The target is the bacterial murein DD-endopeptidase MepM.

Target sequence: MNKLVHAIFLTLSLSACAEQAVDCSVFDEQAKSKYILPFQKGESYKVEVATGHYRASNGGVGLYAVDFNMPIGTTIVAARAGEVVAVREQFEDWNGKDLAENFVFIKHADGTVARYFHLTHLGALVEEGEQVKQGQIIAKSGNTGQSGGPHLHFDVQTCGPNLPPHYNQKPCGQTLPVVFENTKPHQCGIEAGKVYKAI

Starting nanobody, numbered sequentially along the chain: QVQLQESGGGLVQPGGSLRLSCIASGRNSDIKSMGWFRQVPGKERTFVSGILLEDDITYYVNSVKGRFTISRDRAKNTVYLQMNSLKPEDTAVYYCAAGDYKEYPYYWGQGTQVTVSS

Computed backbone of the complex, before any changes:
Amino acid sequence: MNKLVHAIFLTLSLSACAEQAVDCSVFDEQAKSKYILPFQKGESYKVEVATGHYRASNGGVGLYAVDFNMPIGTTIVAARAGEVVAVREQFEDWNGKDLAENFVFIKHADGTVARYFHLTHLGALVEEGEQVKQGQIIAKSGNTGQSGGPHLHFDVQTCGPNLPPHYNQKPCGQTLPVVFENTKPHQCGIEAGKVYKAI
Amino acid sequence: QVQLQESGGGLVQPGGSLRLSCIASGRNSDIKSMGWFRQVPGKERTFVSGILLEDDITYYVNSVKGRFTISRDRAKNTVYLQMNSLKPEDTAVYYCAAGDYKEYPYYWGQGTQVTVSS
């Protein structure tokens, strides 16, 4: 019995490296999601980093974040209605520096906060205190901060922004699992390597 | 692990041209962009030009637009910077960079000196 268990453990350790899976039960029903893809209707972008991958690598604030590959200057829309609670837009693209990213944060009626990172220089198209509707144009994407290529980092946190808004400070400690109402089925969340169209 | 090796630097008169090359080897599948930065002594490295590896979209800092052209040869894993109409303010060490979207935004080459003086 012990020798068989030992052999099973050796084979399971190889399988365990391959078995880290996203817990699908954490995601809301897509048809009832309060979120749309954060880019204009008709546009399609590839996901580079998706939910679950941060869990395997760092276990931290970005667990349910999604990175959409897109050129600098791509129009960004609000994924959900709310109030703009933080804006930063002074940094230049390609700076490669932690703490030097541009962003827009939007607080929702339930107190959750959507974060739109790596925006281009002067790429905020809204101001703090502004009320925005779902699908409203809010920003232009970029490549600012700790980013090695143009993309949008999008996440939703369980509470309001930590001020000063700084993504390596843990304002609430958790991102929410998010699915998007206006695209193809994604039962266990958005998947890295796949292209999603805003319908 | 990505290894980047630059070549093509040198001394040139104002108005002259140089072509930089960067050969990438041992590429990480996570590399999504390549490009060029430059550094003047006592200052931070600053962006010059970049190219996205999936679709060849190119980017330039405003001070080099119309004078510098980034390109690449996919078969040779090589990125080029054609530098025309060089000015004394272009004098710097030029670094090839490769970018990913994770914890290590850029991998760097060793740098190649470009000197523009009369």

All structures and outcomes here are model predictions, and none has been measured.

## Step 1: Position 101

What happens when the binder's CDR3 loop takes the change Tyr101 to Trp?

Prediction: The variant ranks far worse than the starting design, which remains the reference. Tyr101 rests against the target's Glu48, Asn69, Gly148, Gly149 and His151. With Trp, the binder cannot be placed reliably, so there are no new contacts to compare. The larger ring may fit this site poorly.

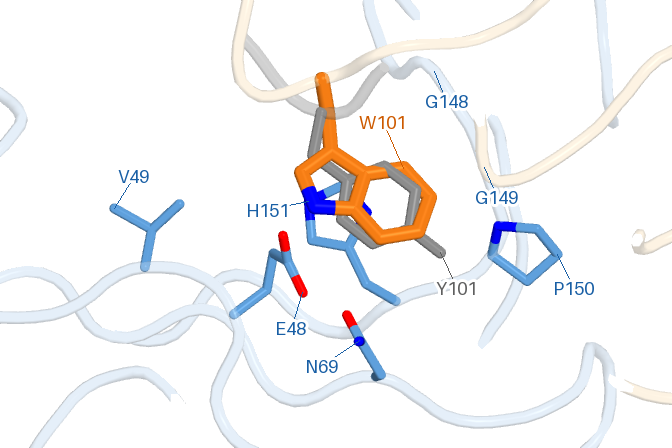
Tyr101 to Trp near the target's Glu48, Asn69 and His151, with the old side chain gray, the new one orange and target residues blue. Only one of the repeated predictions is pictured each time, with dashes for its possible hydrogen bonds; the text counts only contacts that most of the models share.

## Step 2: Positions 33, 59 and 106

How does the binder fare with Ser33 to Tyr, Tyr59 to Val and Tyr106 to His together?

Prediction: It heavily underperforms the reference in silico, and the changes are dropped. In the reference, Ser33, Tyr59 and Tyr106 hydrogen-bond to the target backbone at Gly148, Ile72 and Ser147, respectively, and both tyrosines lie against the target's Trp94. The variant has no dependable pose. Disturbing these contacts is a plausible cause, but no single change can be blamed.

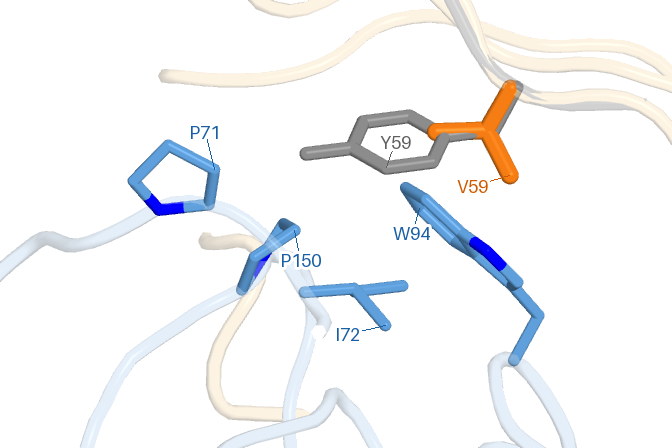
Tyr59 to Val, laid onto the earlier pose, beside the target's Ile72, Trp94 and Pro150.

## Step 3: Position 100

What does Asp100 to Thr do in the binder's CDR3?

Prediction: This design ranks better and becomes the reference. Asp100 only grazes the target's Gly148, whereas Thr100 forms a backbone-to-backbone hydrogen bond with it. The binder's Tyr101 gains a hydrogen bond to the target backbone at Pro150, while framework Phe37 loses contact with the target's Trp94. Since Thr100 bonds through its main chain, its side chain may help indirectly, by altering how the loop sits.

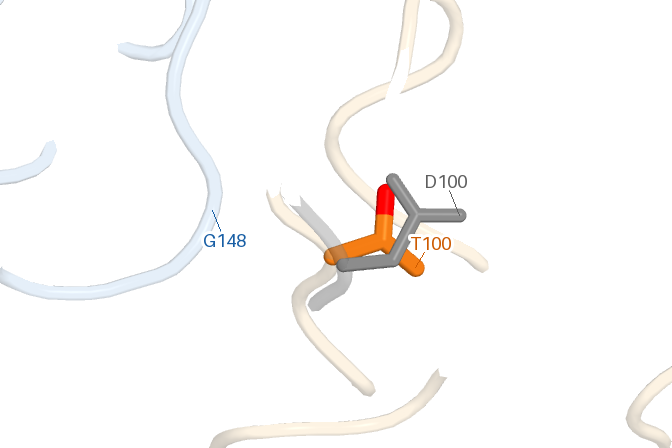
Asp100 to Thr beside the target's Gly148.

## Step 4: Position 101

With Thr100 in place, how does the binder respond to Tyr101 to Trp?

Prediction: The variant is inferior by the score, so Tyr stays. Tyr101 hydrogen-bonds to the target's Asn69 and Pro150 backbone and packs along a patch that includes Glu48, Gly149 and His151. Trp contacts just the target's Glu48 and Val49. It lacks the tyrosine hydroxyl, and its bulk probably keeps it from settling in the same place.

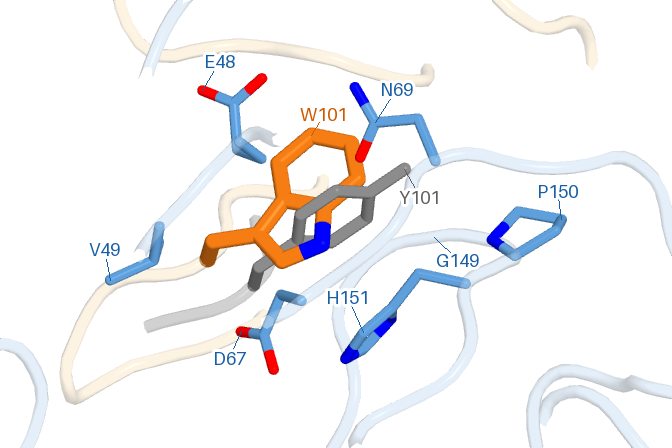
Tyr101 to Trp among the target's Glu48, Val49, Asn69 and Pro150.

## Step 5: Positions 101, 105 and 106

What comes of combining Tyr101 to Arg, Pro105 to Arg and Tyr106 to Trp in CDR3?

Prediction: The combination ranks far worse and is discarded. It replaces the hydrogen-bonding Tyr101, the proline that leans on the target's Gln146 and Ser147, and the tyrosine that covers the target's Gly148. No trustworthy pose emerges, so contacts cannot show which change is responsible.

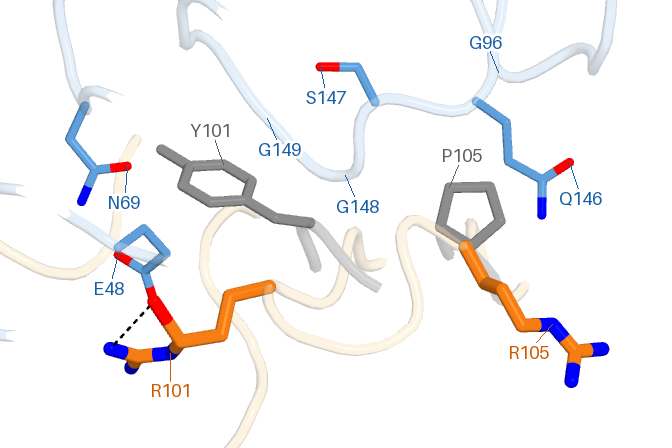
Tyr101 to Arg and Pro105 to Arg, with the target's Glu48, Asn69, Gln146 and Ser147.

## Step 6: Position 106

How does the binder's Tyr106 to Trp fare alone?

Prediction: It underperforms the reference in silico and is set aside. Tyr106 packs against the target's Gly148, while Trp also reaches Trp94 and Ser147 and hydrogen-bonds to the Ser147 backbone. Elsewhere, the binder's Phe37 and Tyr101 gain packing on the target's Trp94 and Val49, respectively. However, Tyr101 loses its contact with the target's Gly149 and its bond to Pro150, and the binder's Pro105 leaves the target's Ser147. These losses may outweigh the gains.

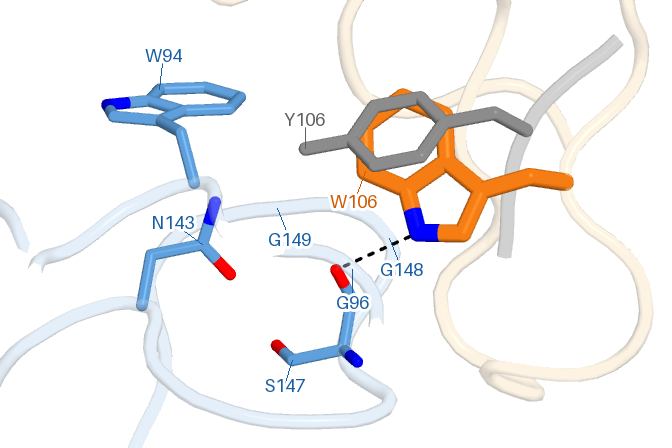
Tyr106 to Trp near the target's Trp94, Ser147 and Gly148.

## Step 7: Position 33

What is the effect of Ser33 to Thr in the binder's CDR1?

Prediction: Thr33 is superior by the score and joins Thr100 in the reference. Both Ser and Thr hydrogen-bond to the target backbone at Gly148, so the contacts do not explain the gain. The added methyl group might steady the hydroxyl or fill a small gap.

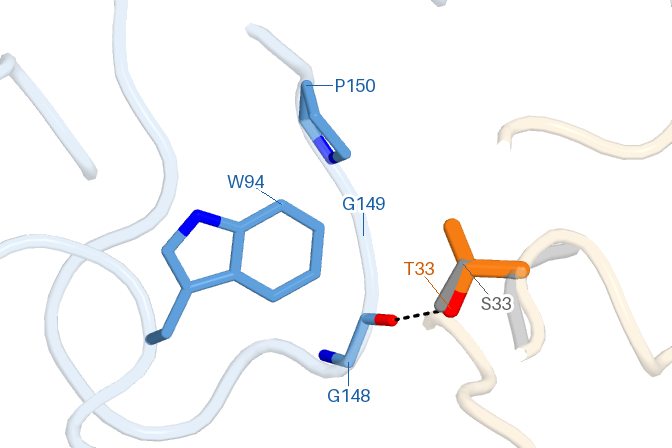
Ser33 to Thr beside the target's Trp94, Gly148 and Pro150.

## Step 8: Positions 104, 105 and 106

What if CDR3 takes Tyr104 to Gly, Pro105 to Arg and Tyr106 to Trp at once?

Prediction: The variant outperforms the reference in silico, and all three changes are carried forward. Tyr104 has no lasting target contact, while Gly104 brushes the target's Gln146 to Gly148 stretch. Arg105 gives up the proline's packing on the target's Gly96, Gln146 and Ser147. Trp106 keeps contact with the target's Gly148, adds Trp94 and hydrogen-bonds to the Ser147 backbone.

The binder's Lys32 also gains hydrogen bonds to the target's Asn69 and Pro150 backbone, plus packing on Gly149, as the binder's Tyr101 withdraws from the target's Asn69, Gly149 and His151. Since Trp106 alone ranks worse in step 6, its value seems to depend on its surroundings, perhaps on a more flexible loop.

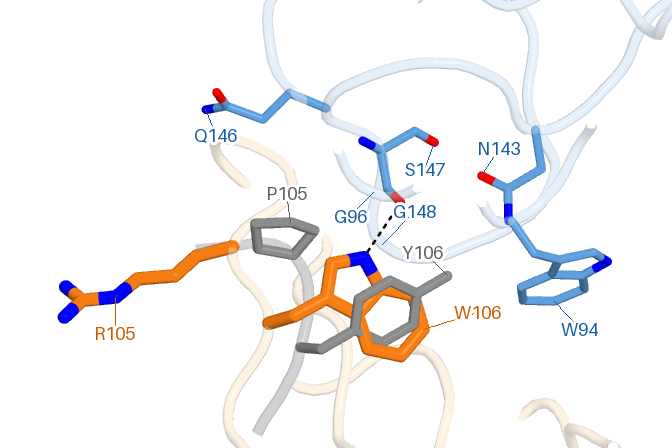
Tyr106 to Trp and Pro105 to Arg, with the target's Trp94, Gln146, Ser147 and Gly148.

## Step 9: Position 99

Where does Gly99 to Ala in CDR3 leave the design?

Prediction: It ranks far worse, and the reference keeps Gly. Gly99 lightly touches the target's Gly148. Ala packs against that residue, while the binder's Lys32 loses its packing on the target's Pro150. Even a methyl group may be enough to crowd the target loop.

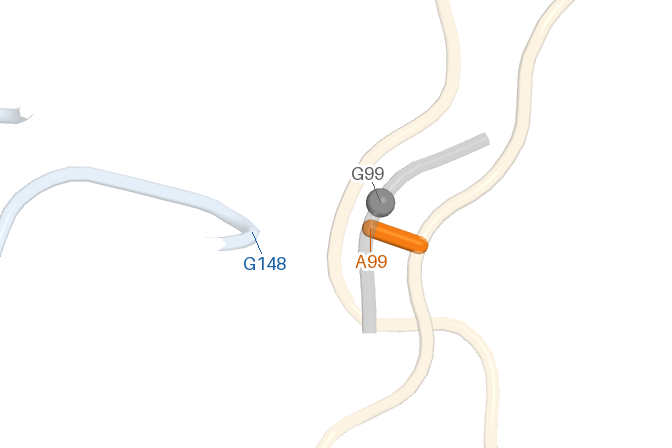
Gly99 to Ala next to the target's Gly148.

## Step 10: Positions 32, 100 and 103

How do the binder changes Lys32 to Tyr, Thr100 to Ile and Glu103 to Asp perform together?

Prediction: They are far inferior by the score and are not kept. Tyr32 holds the lysine's contacts with the target's Gly149 and Pro150, but packs against Asn69 instead of hydrogen-bonding to it. Ile100, like Thr100 in this reference, only skims the target's Gly148, and Asp103 preserves the backbone bond to the target's Gln146. The binder's Tyr101 gains contact with the target's Val49. Such modest differences do not account for so large a drop.

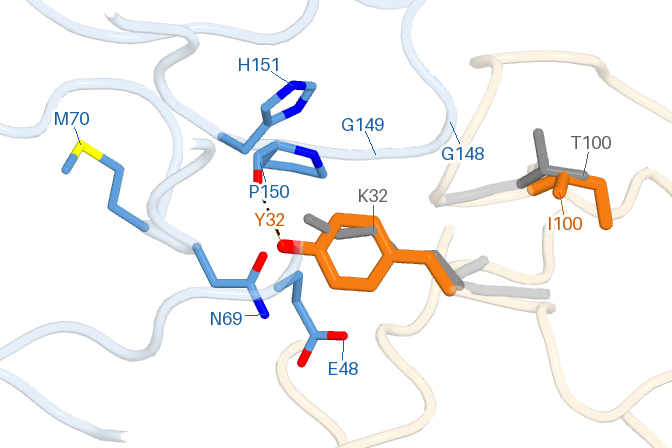
Lys32 to Tyr and Thr100 to Ile near the target's Asn69, Gly148 and Pro150.

## Step 11: Position 33

What follows from Thr33 to Met in CDR1?

Prediction: Met underperforms by a wide margin in silico, so Thr33 remains. Both side chains touch the target's Trp94, but Met has no hydroxyl and loses the hydrogen bond to the Gly148 backbone. The binder's Tyr59 also loses its bond to the target backbone at Ile72. The site appears to suit a short side chain with a hydroxyl.

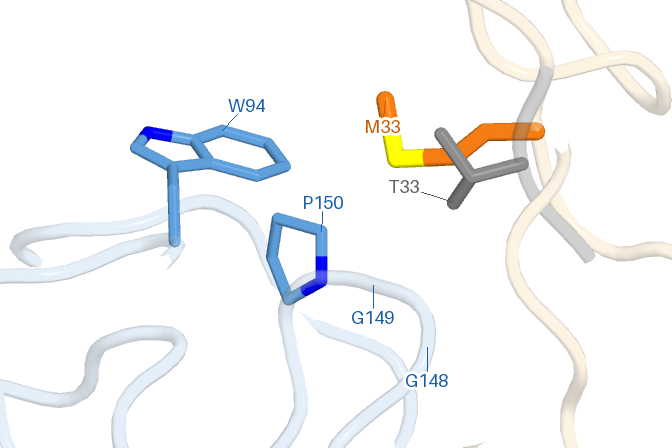
Thr33 to Met beside the target's Trp94 and Gly148.

## Step 12: Position 101

What does the binder's Tyr101 to Arg do by itself?

Prediction: It ranks about level with the reference, which stays unchanged. By now Tyr101 packs only against the target's Glu48, and Arg does likewise, with no salt bridge despite the opposite charges. The position may be less demanding now that the binder's Lys32 engages the target's Asn69 and Pro150.

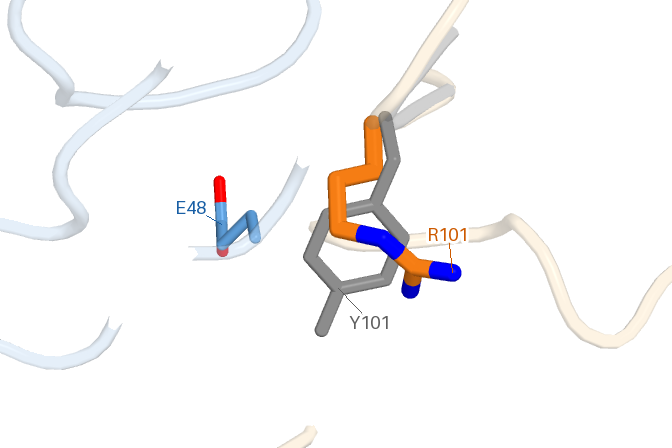
Tyr101 to Arg next to the target's Glu48.

## Step 13: Position 32

How does Lys32 to Tyr in CDR1 compare when made alone?

Prediction: The two designs are comparable by the score, and Lys is retained. Tyr gives up the hydrogen bond to the target's Asn69, but keeps the packing on Gly149 and Pro150 and the bond to the Pro150 backbone, and adds contact with Gly148. The drop in step 10 therefore probably stems from one or both of the other changes, or from the combination.

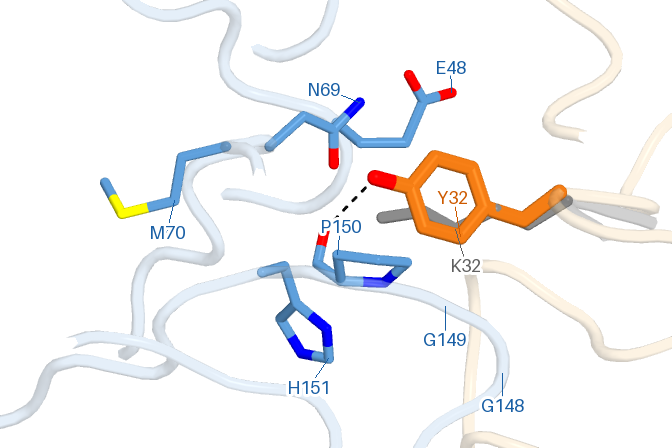
Lys32 to Tyr among the target's Asn69, Gly148, Gly149 and Pro150.

## Step 14: Position 102

What happens with Lys102 to Leu in CDR3?

Prediction: The variant performs much like the reference in silico and is not adopted. Lys102 makes glancing contact with the target's Val49 and His53, whereas Leu packs against Val49. This hydrophobic pairing is chemically reasonable but brings no clear advantage.

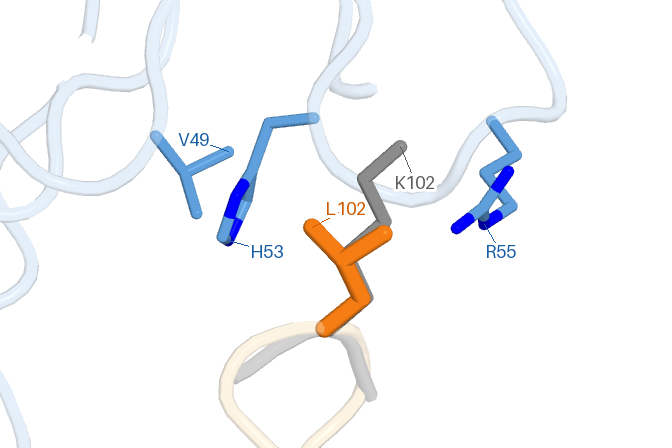
Lys102 to Leu near the target's Val49, His53 and Arg55.

## Step 15: Position 99

How does the binder respond to Gly99 to Leu?

Prediction: Leu is far inferior by the score and is rejected. Where Gly only grazes the target's Gly148, Leu presses on Ser147 and Gly148, and the pose shifts. The binder's Thr33 and Trp106 gain contacts, but its Lys32 loses the hydrogen bonds to the target's Asn69 and Pro150, along with packing on Gly149. The added bulk seems to push the binder out of its favored position.

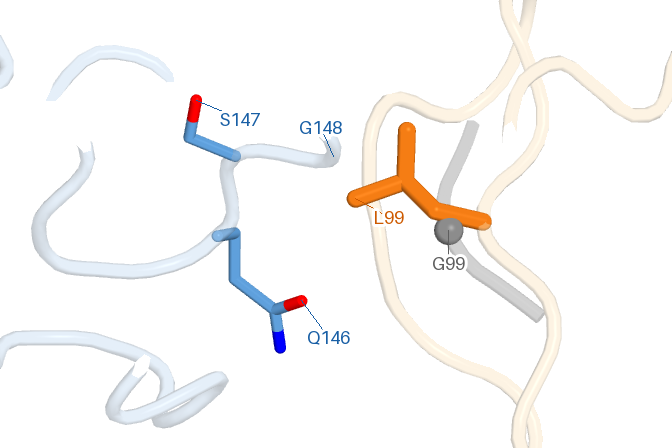
Gly99 to Leu, with the old binder laid onto the new pose, beside the target's Gln146, Ser147 and Gly148.

## Step 16: Positions 99, 103 and 104

What results from Gly99 to Asp, Glu103 to Thr and Gly104 to Tyr in CDR3?

Prediction: This design ranks far worse, leaving the reference in place. There, both glycines lie close to the target's Gly148, and the backbone of the binder's Glu103 bonds to the target's Gln146. The variant cannot be positioned with confidence. Crowding at position 99 would fit the earlier steps, though this step does not isolate it.

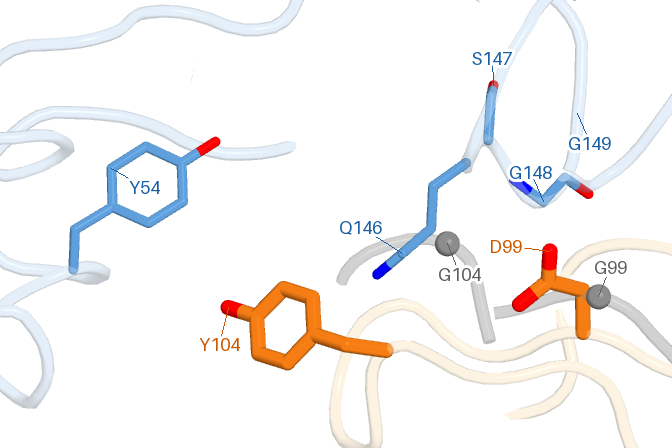
Gly104 to Tyr and Gly99 to Asp, laid onto the earlier pose, near the target's Tyr54, Gln146 and Gly148.

## Step 17: Position 99

What about a polar side chain, with the binder's Gly99 to Thr?

Prediction: Thr strongly underperforms in silico, and Gly stays. The light touch on the target's Gly148 becomes packing and a hydrogen bond to its backbone. Meanwhile, the binder's Lys32 loses its bond and packing with the target's Pro150, and the binder's Glu103 loses its backbone bond to the target's Gln146. The local gain apparently costs more elsewhere.

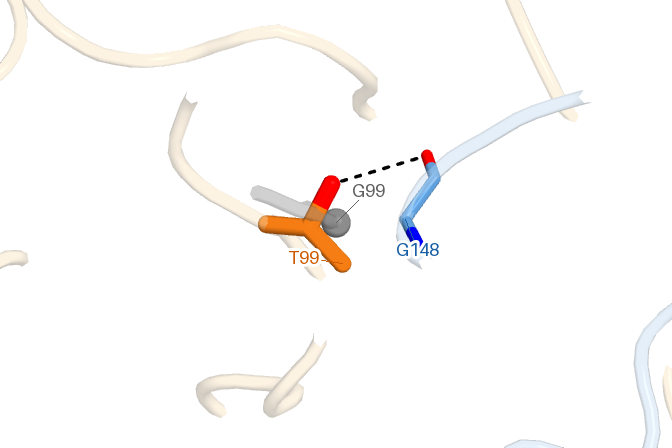
Gly99 to Thr beside the target's Gly148.

## Step 18: Position 99

How does the binder fare with Gly99 to Ser?

Prediction: It ranks far worse, so the reference stands. Unlike Gly, Ser packs against the target's Gly148 and hydrogen-bonds to its backbone. Yet the binder's Lys32 lets go of the target's Pro150, and the binder's Tyr59 loses its bond to the target's Ile72. With polar and nonpolar replacements faring alike, lack of room is a likely explanation, though the loop may also need glycine's backbone flexibility.

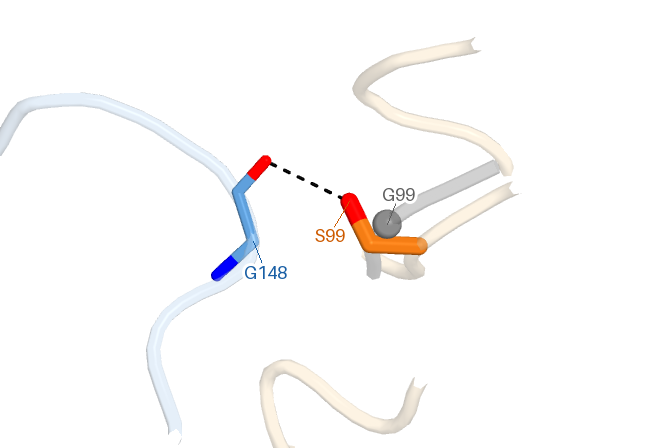
Gly99 to Ser beside the target's Gly148.

## The resulting design

The best design comes from step 8 and ranks far better than the start. It carries Ser33 to Thr, Asp100 to Thr, Tyr104 to Gly, Pro105 to Arg and Tyr106 to Trp.

Final sequence: QVQLQESGGGLVQPGGSLRLSCIASGRNSDIKTMGWFRQVPGKERTFVSGILLEDDITYYVNSVKGRFTISRDRAKNTVYLQMNSLKPEDTAVYYCAAGTYKEGRWYWGQGTQVTVSS

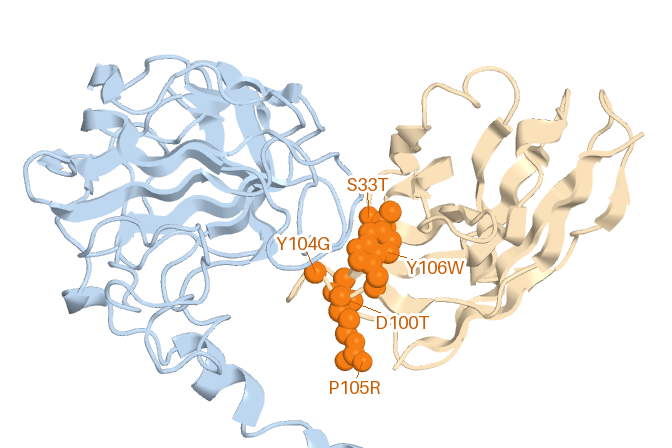
The whole final complex, with the target pale blue, the binder pale orange and side chains that differ from the start as orange spheres.

## What does MepM want from a binder?

The predictions favor a binder that hydrogen-bonds to the target's glycine-rich loop from Gln146 to Pro150, largely through that loop's exposed backbone, and sets aromatic rings against the target's Trp94. The binder's Phe47, Tyr59 and Trp106 supply the rings, and the last two also bond to the target backbone at Ile72 and Ser147. Trp106 is favored only in the design that also has Thr33, Gly104 and Arg105. The binder's Glu103 bonds through its backbone to the target's Gln146, and the binder's Glu44 and Glu54 form untested salt bridges with the target's Lys97 and Lys46.

On the binder, the predictions prefer Gly at 99, Thr over Asp at 100, and a small hydroxyl side chain at 33, with Thr ahead of Ser. Position 32 accepts Lys or Tyr, both of which reach the backbone of the target's Pro150. In the final design, position 101 tolerates Arg and 102 tolerates Leu.

The predictions disfavor every side chain tried at binder position 99, a long one at 33, and Trp at 101 in both settings tried. An added contact often comes with a worse rank when hydrogen bonds elsewhere are lost, so each change is best judged across the whole interface.